# Side-chain replacements in a nanobody designed against a blue-light-activated protein

The starting design was a 119-residue nanobody (VHH), modelled against a blue-light-activated protein from Dyella sp. AD56, possibly a single domain of it. Residues are numbered sequentially along each chain, not by an antibody scheme.

Target sequence: MNTPGDVVGGSPGQRLTALVVYDDEEVMTAFCDMLEYLGFATFAVNGAEAALNVLSSDQRFDLILTDVRMPGAMGGAALPAAVRQLRPEMMMVVVTGHDSGSLAHLPPDTAKLSKPFMIADLETQIAKLRASSG

Starting nanobody: QVQLQESGGGLVQSGGSLRLSCAASRNSSNLNVMGWYRQAPGNQRELVASIYGGRLTIYVDSVKGRFTISRDIAENTVYLQMNSLNPEDTAVYYCKGSRVRRRRIYDYWGKGTQVTVSS

Predicted structure:
């Protein structure tokens, strides 16, 4: 029994919706839990192609949370750049490990979080993105 | 319910060109993405090019500048213009269409068309 747009916990009405893109199911679940705690409805996919497919549909998303080092068929095309082309106003958070140098090609309005991070760190980055959205 | 039919494959000399077409059944105008994949003998099927939402085209590096994907939404057809072909492009080329409905992704594949590039 699916109820579109009203997936998570006790809050009627419009919720912000987040797309979570990870190839590790355990990590994906943890990030979905964090975003749900922060009040987002979540939709999770496990690859860059699946993410772009969903983003090319009419489904609404306010935020994407992704790790750009996922293996995939996209080769040199980075998911964040493609996301910006499909959804120019979507908030974007990229989770990184230790190598910040590989992020030189991210769109300028992309928030970065280094692992490990706390829910409060994620919340802070989302707040910054909302304040700077024009 | 979605049926994809490829055409335009064949034998061509190195340096030549081919144009592949893939027609989707008439009631399939709501495909979110269409694309082309290929499979050479002994290899896994690989992405060649995709067109997302009518705005974003993605190409694998080995075909950039030589291949062009385009879509005619009125005819429910996706095309792959292949220029400057070389023997490494020899493969069966498959059309793929995808639809998102009720938070599910549905993939549809054509039967494939052989492209053979002789030296």
């Amino acid at each position: 029994m699916n109820t579109p747009g009203d997936v998570v916990g006790g809050s009627p009405g419009q919720r912000l919706t987040a797309l979570v893109v990870y190839d590790d199911e355990e990590v994906m679940t943890a990030f979905c839990d964090m975003l749900e705690y922060l009040g987002f409805a979540t939709f999770a996919v496990n690859g860059a192609e699946a993410a772009l497919n969903v983003l090319s549909s009419d489904q609404r998303f306010d935020l994407i949370l992704t790790d750009v080092r996922m293996p995939g068929a996209m080769g040199g095309a980075a998911l964040p750049a493609a996301v910006r082309q499909l959804r120019p106003e979507m908030m974007m958070v990229v989770v990184t490990g230790h190598d910040s140098g590989s992020l030189a090609h991210l769109p300028p309005d992309t928030a970065k979080l280094s692992k490990p991070f706390m829910i409060a760190d994620l919340e802070t980055q989302i707040a910054k993105l909302r304040a700077s959205s024009g | 319910q979605v049926q994809l039919q490829e055409s335009g494959g064949g034998l061509v000399q190195s340096g030549g060109s081919l144009r592949l077409s893939c027609a989707a059944s008439r009631n399939s105008s709501n495909l979110n993405v269409m694309g082309w994949y290929r499979q050479a003998p002994g290899n896994q099927r690989e992405l060649v090019a995709s067109i997302y939402g009518g705005r974003l085209t993605i190409y694998v590096d080995s075909v950039k500048g030589r291949f062009t994907i385009s879509r005619d939404i009125a005819e429910n057809t996706v095309y792959l213009q292949m220029n400057s072909l070389n023997p490494e492009d020899t493969a069966v080329y498959y059309c793929k269409g995808s639809r998102v409905r009720r938070r599910r992704i549905y993939d549809y594949w054509g039967k494939g068309t052989q492209v053979t590039v002789s030296s």

The nanobody sat mainly on the target helix bearing A50, L52, N53, V54 and S56. In CDR1, N32 made a backbone hydrogen bond to target S56, and V33 touched target N53. In CDR2, Y52 lay against the helix, while L56 and I58 reached neighbouring hydrophobic residues. CDR3 met the helix through S98, V100 and I105, and target F43 through R103.

All structures and binding changes were computed rather than measured, and reflect a model's assessment of each interface. Each round began from the best design so far, called the parent.

## 1. Y52→R

Carrying Y52→R, the nanobody was predicted to be a far weaker binder than the parent. The tyrosine had rested on target L52, N53 and S56, whereas the variant could not be placed reliably. A flexible, charged chain was presumably a poor substitute for a ring on this uncharged patch.

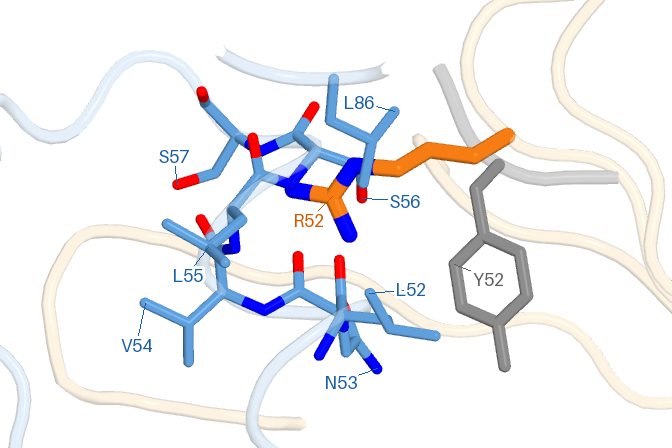
Y52→R overlaid on the parent's pose near target L52, N53 and S56, with the old side chain gray, the new one orange and target residues blue. Only one of the repeated predictions is pictured each time, with dashes for its possible hydrogen bonds; some don't hold up in repeat predictions, and the text doesn't count them.

## 2. V33→T

The computed effect of V33→T on binding was about neutral, and the parent was kept. Threonine, similar in shape to valine, stayed against target N53 and added hydrogen bonds to it and to target S56. Nanobody S98 lost its own bond to N53, which may have offset the gain.

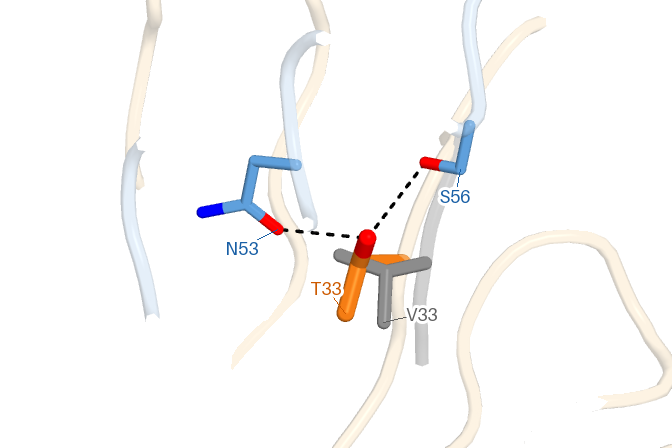
V33→T beside target N53 and S56.

## 3. I105→V

Per the model, I105→V probably lowered affinity. Isoleucine had covered target A50 and V54, and the variant's position was uncertain. Valine, one carbon smaller, may have fallen short of that surface.

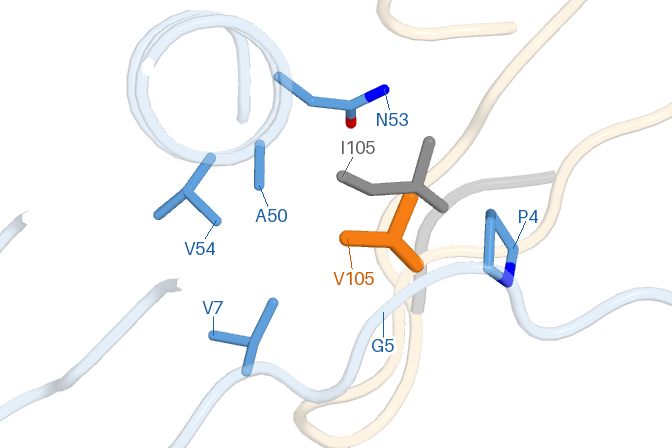
I105→V near target A50, N53 and V54.

## 4. Y52→K/G53→K/S98→L/R103→N

The Y52→K/G53→K/S98→L/R103→N variant was predicted to bind far less strongly, and no dependable complex emerged. It put two lysines in CDR2 beside the helix, removed the hydroxyl that bonded to target N53, and shortened the side chain on target F43. Any of these could have contributed.

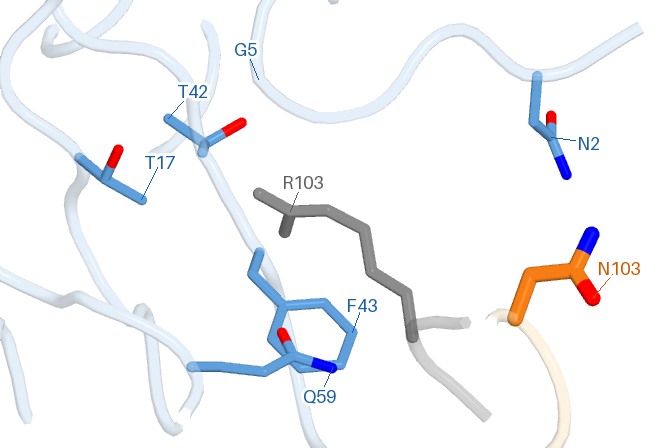
R103→N overlaid on the parent's pose near target F43 and Q59.

## 5. V100→I

Benchmarked against the parent, the V100→I variant ranked lower for predicted binding. Valine had nestled among target N53, V54 and S57. The extra carbon may have crowded a close fit, although the variant's placement was too uncertain to show this.

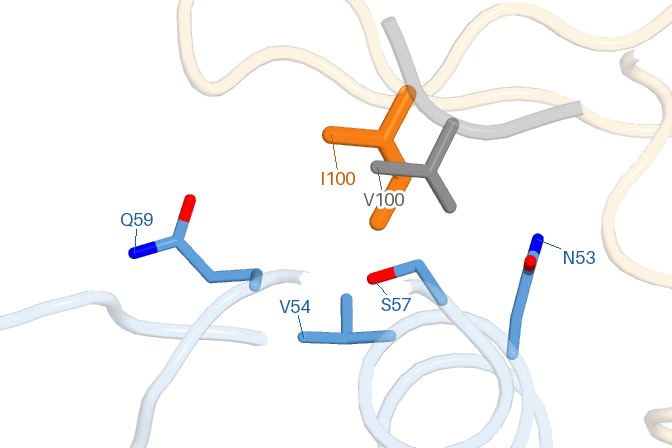
V100→I among target N53, V54 and S57.

## 6. Y52→E

With Y52→E introduced, modelled affinity fell sharply, and no trustworthy binding arrangement remained. Single replacements of either charge had now done badly here, suggesting that the patch around target L52 preferred a neutral side chain with a broad packing face.

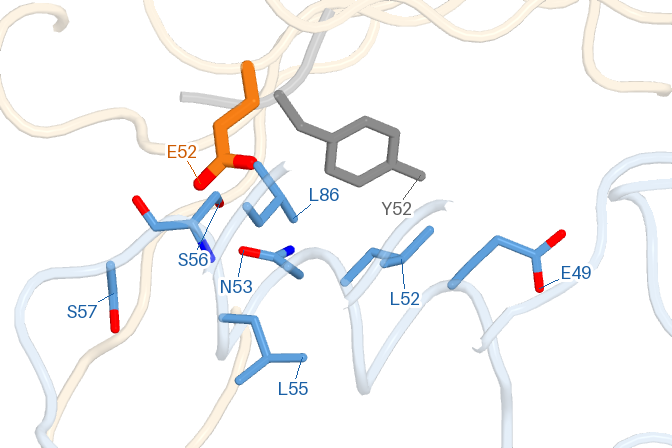
Y52→E overlaid on the parent's pose near target E49, L52 and N53.

## 7. Y52→H/R102→K/R103→L/D107→V

Carrying Y52→H/R102→K/R103→L/D107→V, the nanobody was expected to bind more weakly, and its orientation was unresolved. Histidine offered the helix a smaller, more polar ring, and leucine replaced the arginine on target F43. Nanobody R102 and D107 had only grazed target Q59 and N53, respectively. No single cause could be assigned.

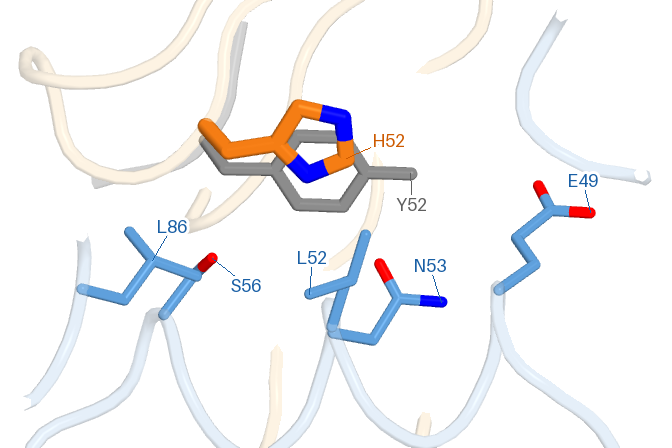
Y52→H near target L52, N53 and S56.

## 8. N32→F/Y52→T/S98→D/R102→K

The predicted effect of N32→F/Y52→T/S98→D/R102→K was strongly negative, leaving no reliable model of the contacts. The variant lost the ring over target L52, added bulk beside target S56 and S57, and placed a charge where serine had bonded to target N53. These changes may together have disturbed the fit along the helix.

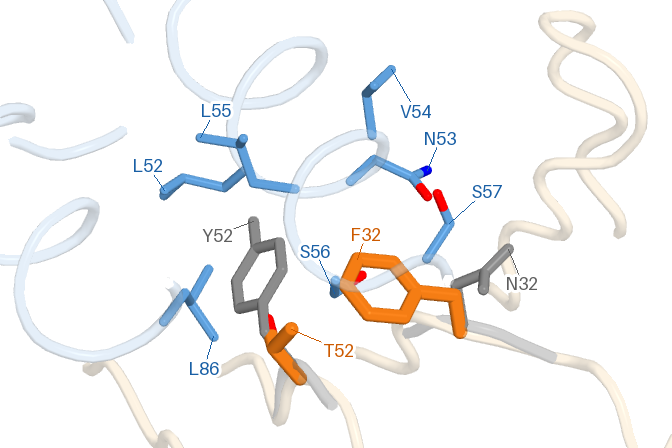
Y52→T and N32→F overlaid on the parent's pose near target L52, N53, S56 and S57.

## 9. Y52→R/L56→R/R102→K/R103→Q

According to the model, Y52→R/L56→R/R102→K/R103→Q greatly lowered affinity, and the variant had no settled position. Nanobody L56 had packed against target A82 and L86, a nonpolar surface unlikely to suit arginine. However, Y52→R alone had caused a large predicted loss, so the other replacements could not be judged.

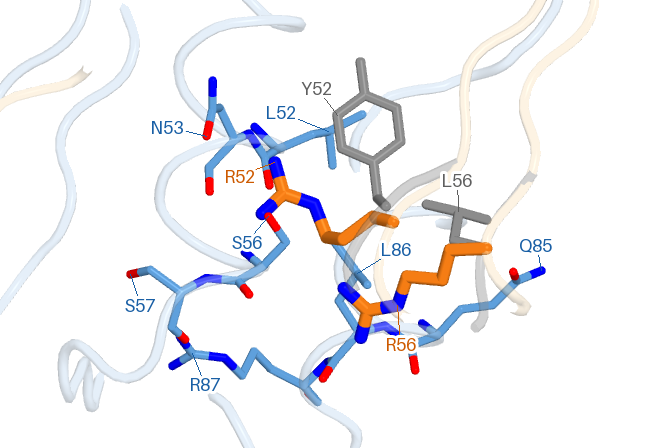
Y52→R and L56→R overlaid on the parent's pose near target L52, S56, Q85 and L86.

## 10. Y52→F/I105→Q

The Y52→F/I105→Q variant probably bound less strongly, according to the prediction. Phenylalanine kept the ring without its hydroxyl, while glutamine brought a polar amide to the site facing target A50 and V54. With the complex poorly defined, the contacts offered no explanation.

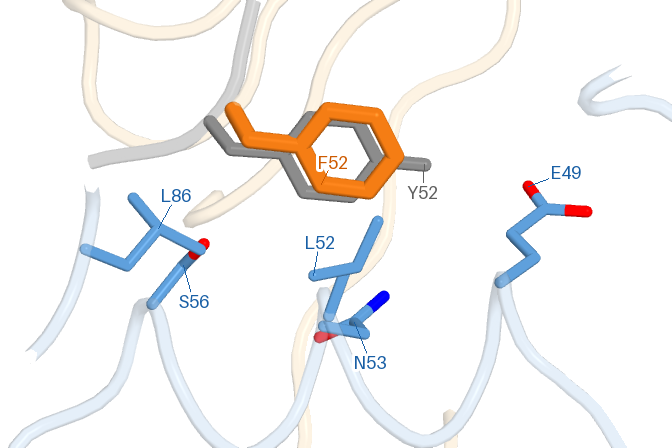
Y52→F near target L52, N53 and S56.

## 11. Y52→F/R103→V

Compared with the parent, the Y52→F/R103→V variant ranked higher for predicted binding and became the new parent. F52 stayed on target L52 and N53, left S56, and reached M74 and L86, hydrophobic partners suited to a plain ring. Nanobody V103 kept the contact with target F43 and added V54.

Elsewhere, nanobody K96 formed a salt bridge with target E49 and R102 met target F43, while S98 lost its hydrogen bond. Better nonpolar packing plausibly contributed, but neither replacement was tested alone.

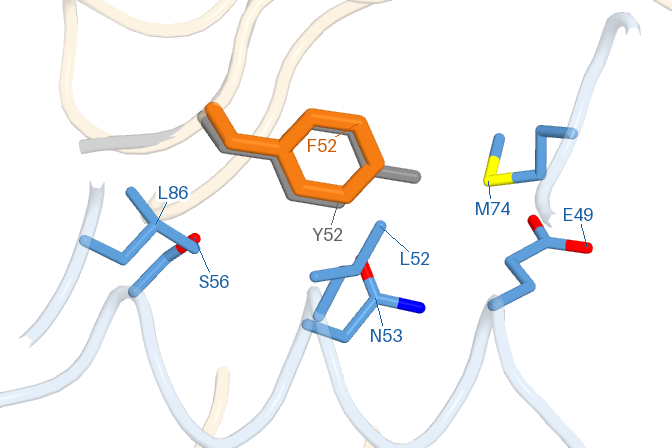
Y52→F near target L52, N53, M74 and L86.

## 12. G53→A

With G53→A introduced, predicted affinity rose, and the replacement was carried forward. Glycine had scarcely reached target S56, whereas alanine packed against it. The methyl group probably filled a small gap and may have steadied CDR2, outweighing the loss of contact between nanobody R102 and target F43.

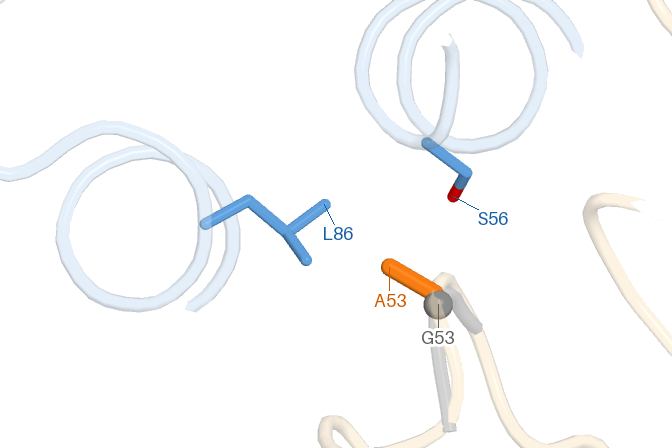
G53→A near target S56 and L86.

## 13. V33→T/T57→P/S98→N/I105→Q

Carrying V33→T/T57→P/S98→N/I105→Q, the nanobody was predicted to be a stronger binder, and all four replacements entered the parent. T33 hydrogen-bonded to target N53, and N98 packed against that residue, which serine had only brushed. Q105 retained isoleucine's packing on target A50 and V54 while bonding to N53 and the A50 backbone. Nanobody position 57 had no steady target contact before or after.

Nanobody A53 also gained a backbone hydrogen bond to target S56, and V103 shifted from target V54 to Q59. The polar network around N53 may explain the gain, but it seemed to depend on context: V33→T alone had been neutral, and I105→Q had been part of the predicted loss in round 10.

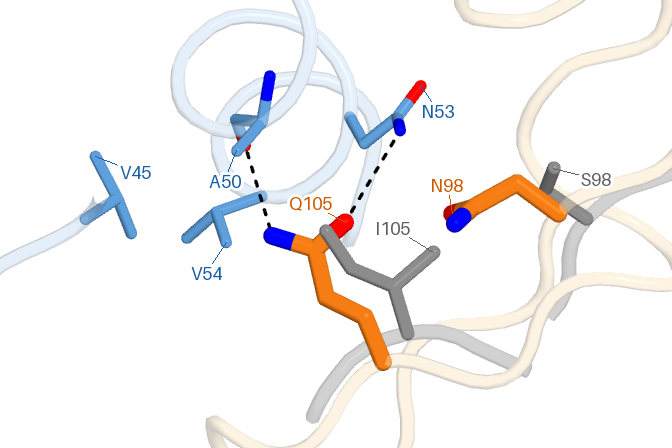
I105→Q and S98→N near target A50, N53 and V54.

## 14. T33→I/R55→Y

The modelled effect of T33→I/R55→Y on binding was strongly negative, with no credible placement of the variant. Isoleucine removed a hydrogen bond to target N53, but valine had been tolerated without one, so added bulk may have mattered too. Tyrosine replaced an arginine that only skimmed target Q85 and L86, and could equally have been responsible.

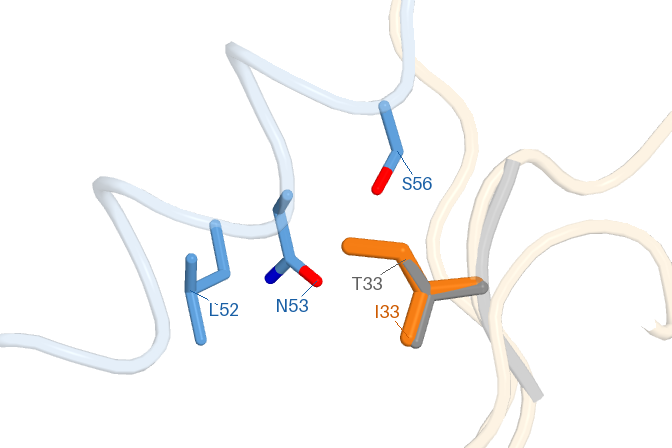
T33→I overlaid on the parent's pose near target L52, N53 and S56.

## 15. V103→T

Per the model, V103→T left affinity about unchanged, and valine was retained. Threonine touched target F43 and Q59 just as valine had, suggesting that shape mattered more here than polarity.

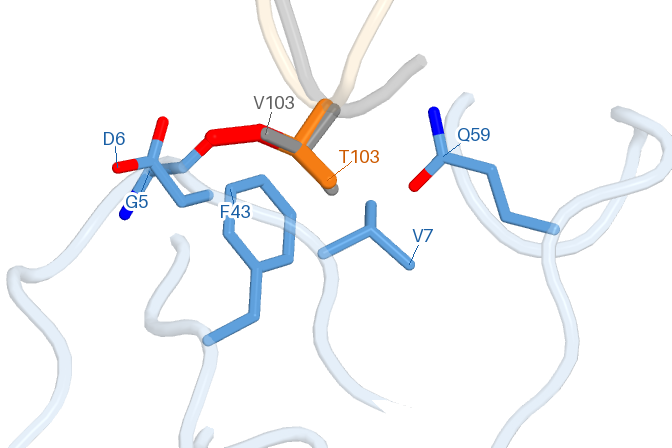
V103→T near target F43 and Q59.

## The final design and what the target favors

The best design came from round 13 and carried V33→T/Y52→F/G53→A/T57→P/S98→N/R103→V/I105→Q. It ranked far above the start for predicted binding, with a confidently modelled interface.

Final nanobody: QVQLQESGGGLVQSGGSLRLSCAASRNSSNLNTMGWYRQAPGNQRELVASIFAGRLPIYVDSVKGRFTISRDIAENTVYLQMNSLNPEDTAVYYCKGNRVRRVRQYDYWGKGTQVTVSS

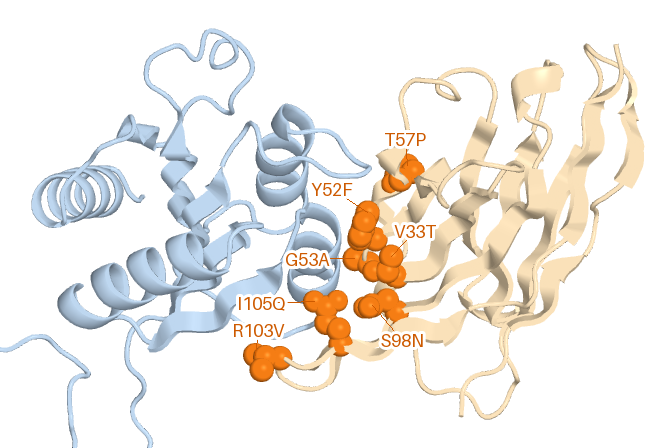
The final complex, with the target pale blue, the nanobody pale orange and side chains differing from the start as orange spheres.

The predictions favored a polar centre flanked by close hydrophobic packing. Target N53 was the hub, receiving hydrogen bonds from nanobody T33 and Q105 and packing from F52, N98 and V100. Target E49 paired with nanobody K96 and framework Y37. Nanobody L56 covered target A82, Q85 and L86, and I58 met target M74, though neither was varied alone.

On the nanobody, the predictions favored a neutral aromatic ring at 52, alanine over glycine at 53, and valine over isoleucine at 100. Position 33 accepted valine or threonine, as did 103. Position 105 appeared to need enough length to reach target A50 and V54, with glutamine doing well only alongside other replacements. The clearest things to avoid were charge at 52, extra bulk at 100 and shortening to valine at 105, with a more tentative warning against combining larger side chains at 33 and 55.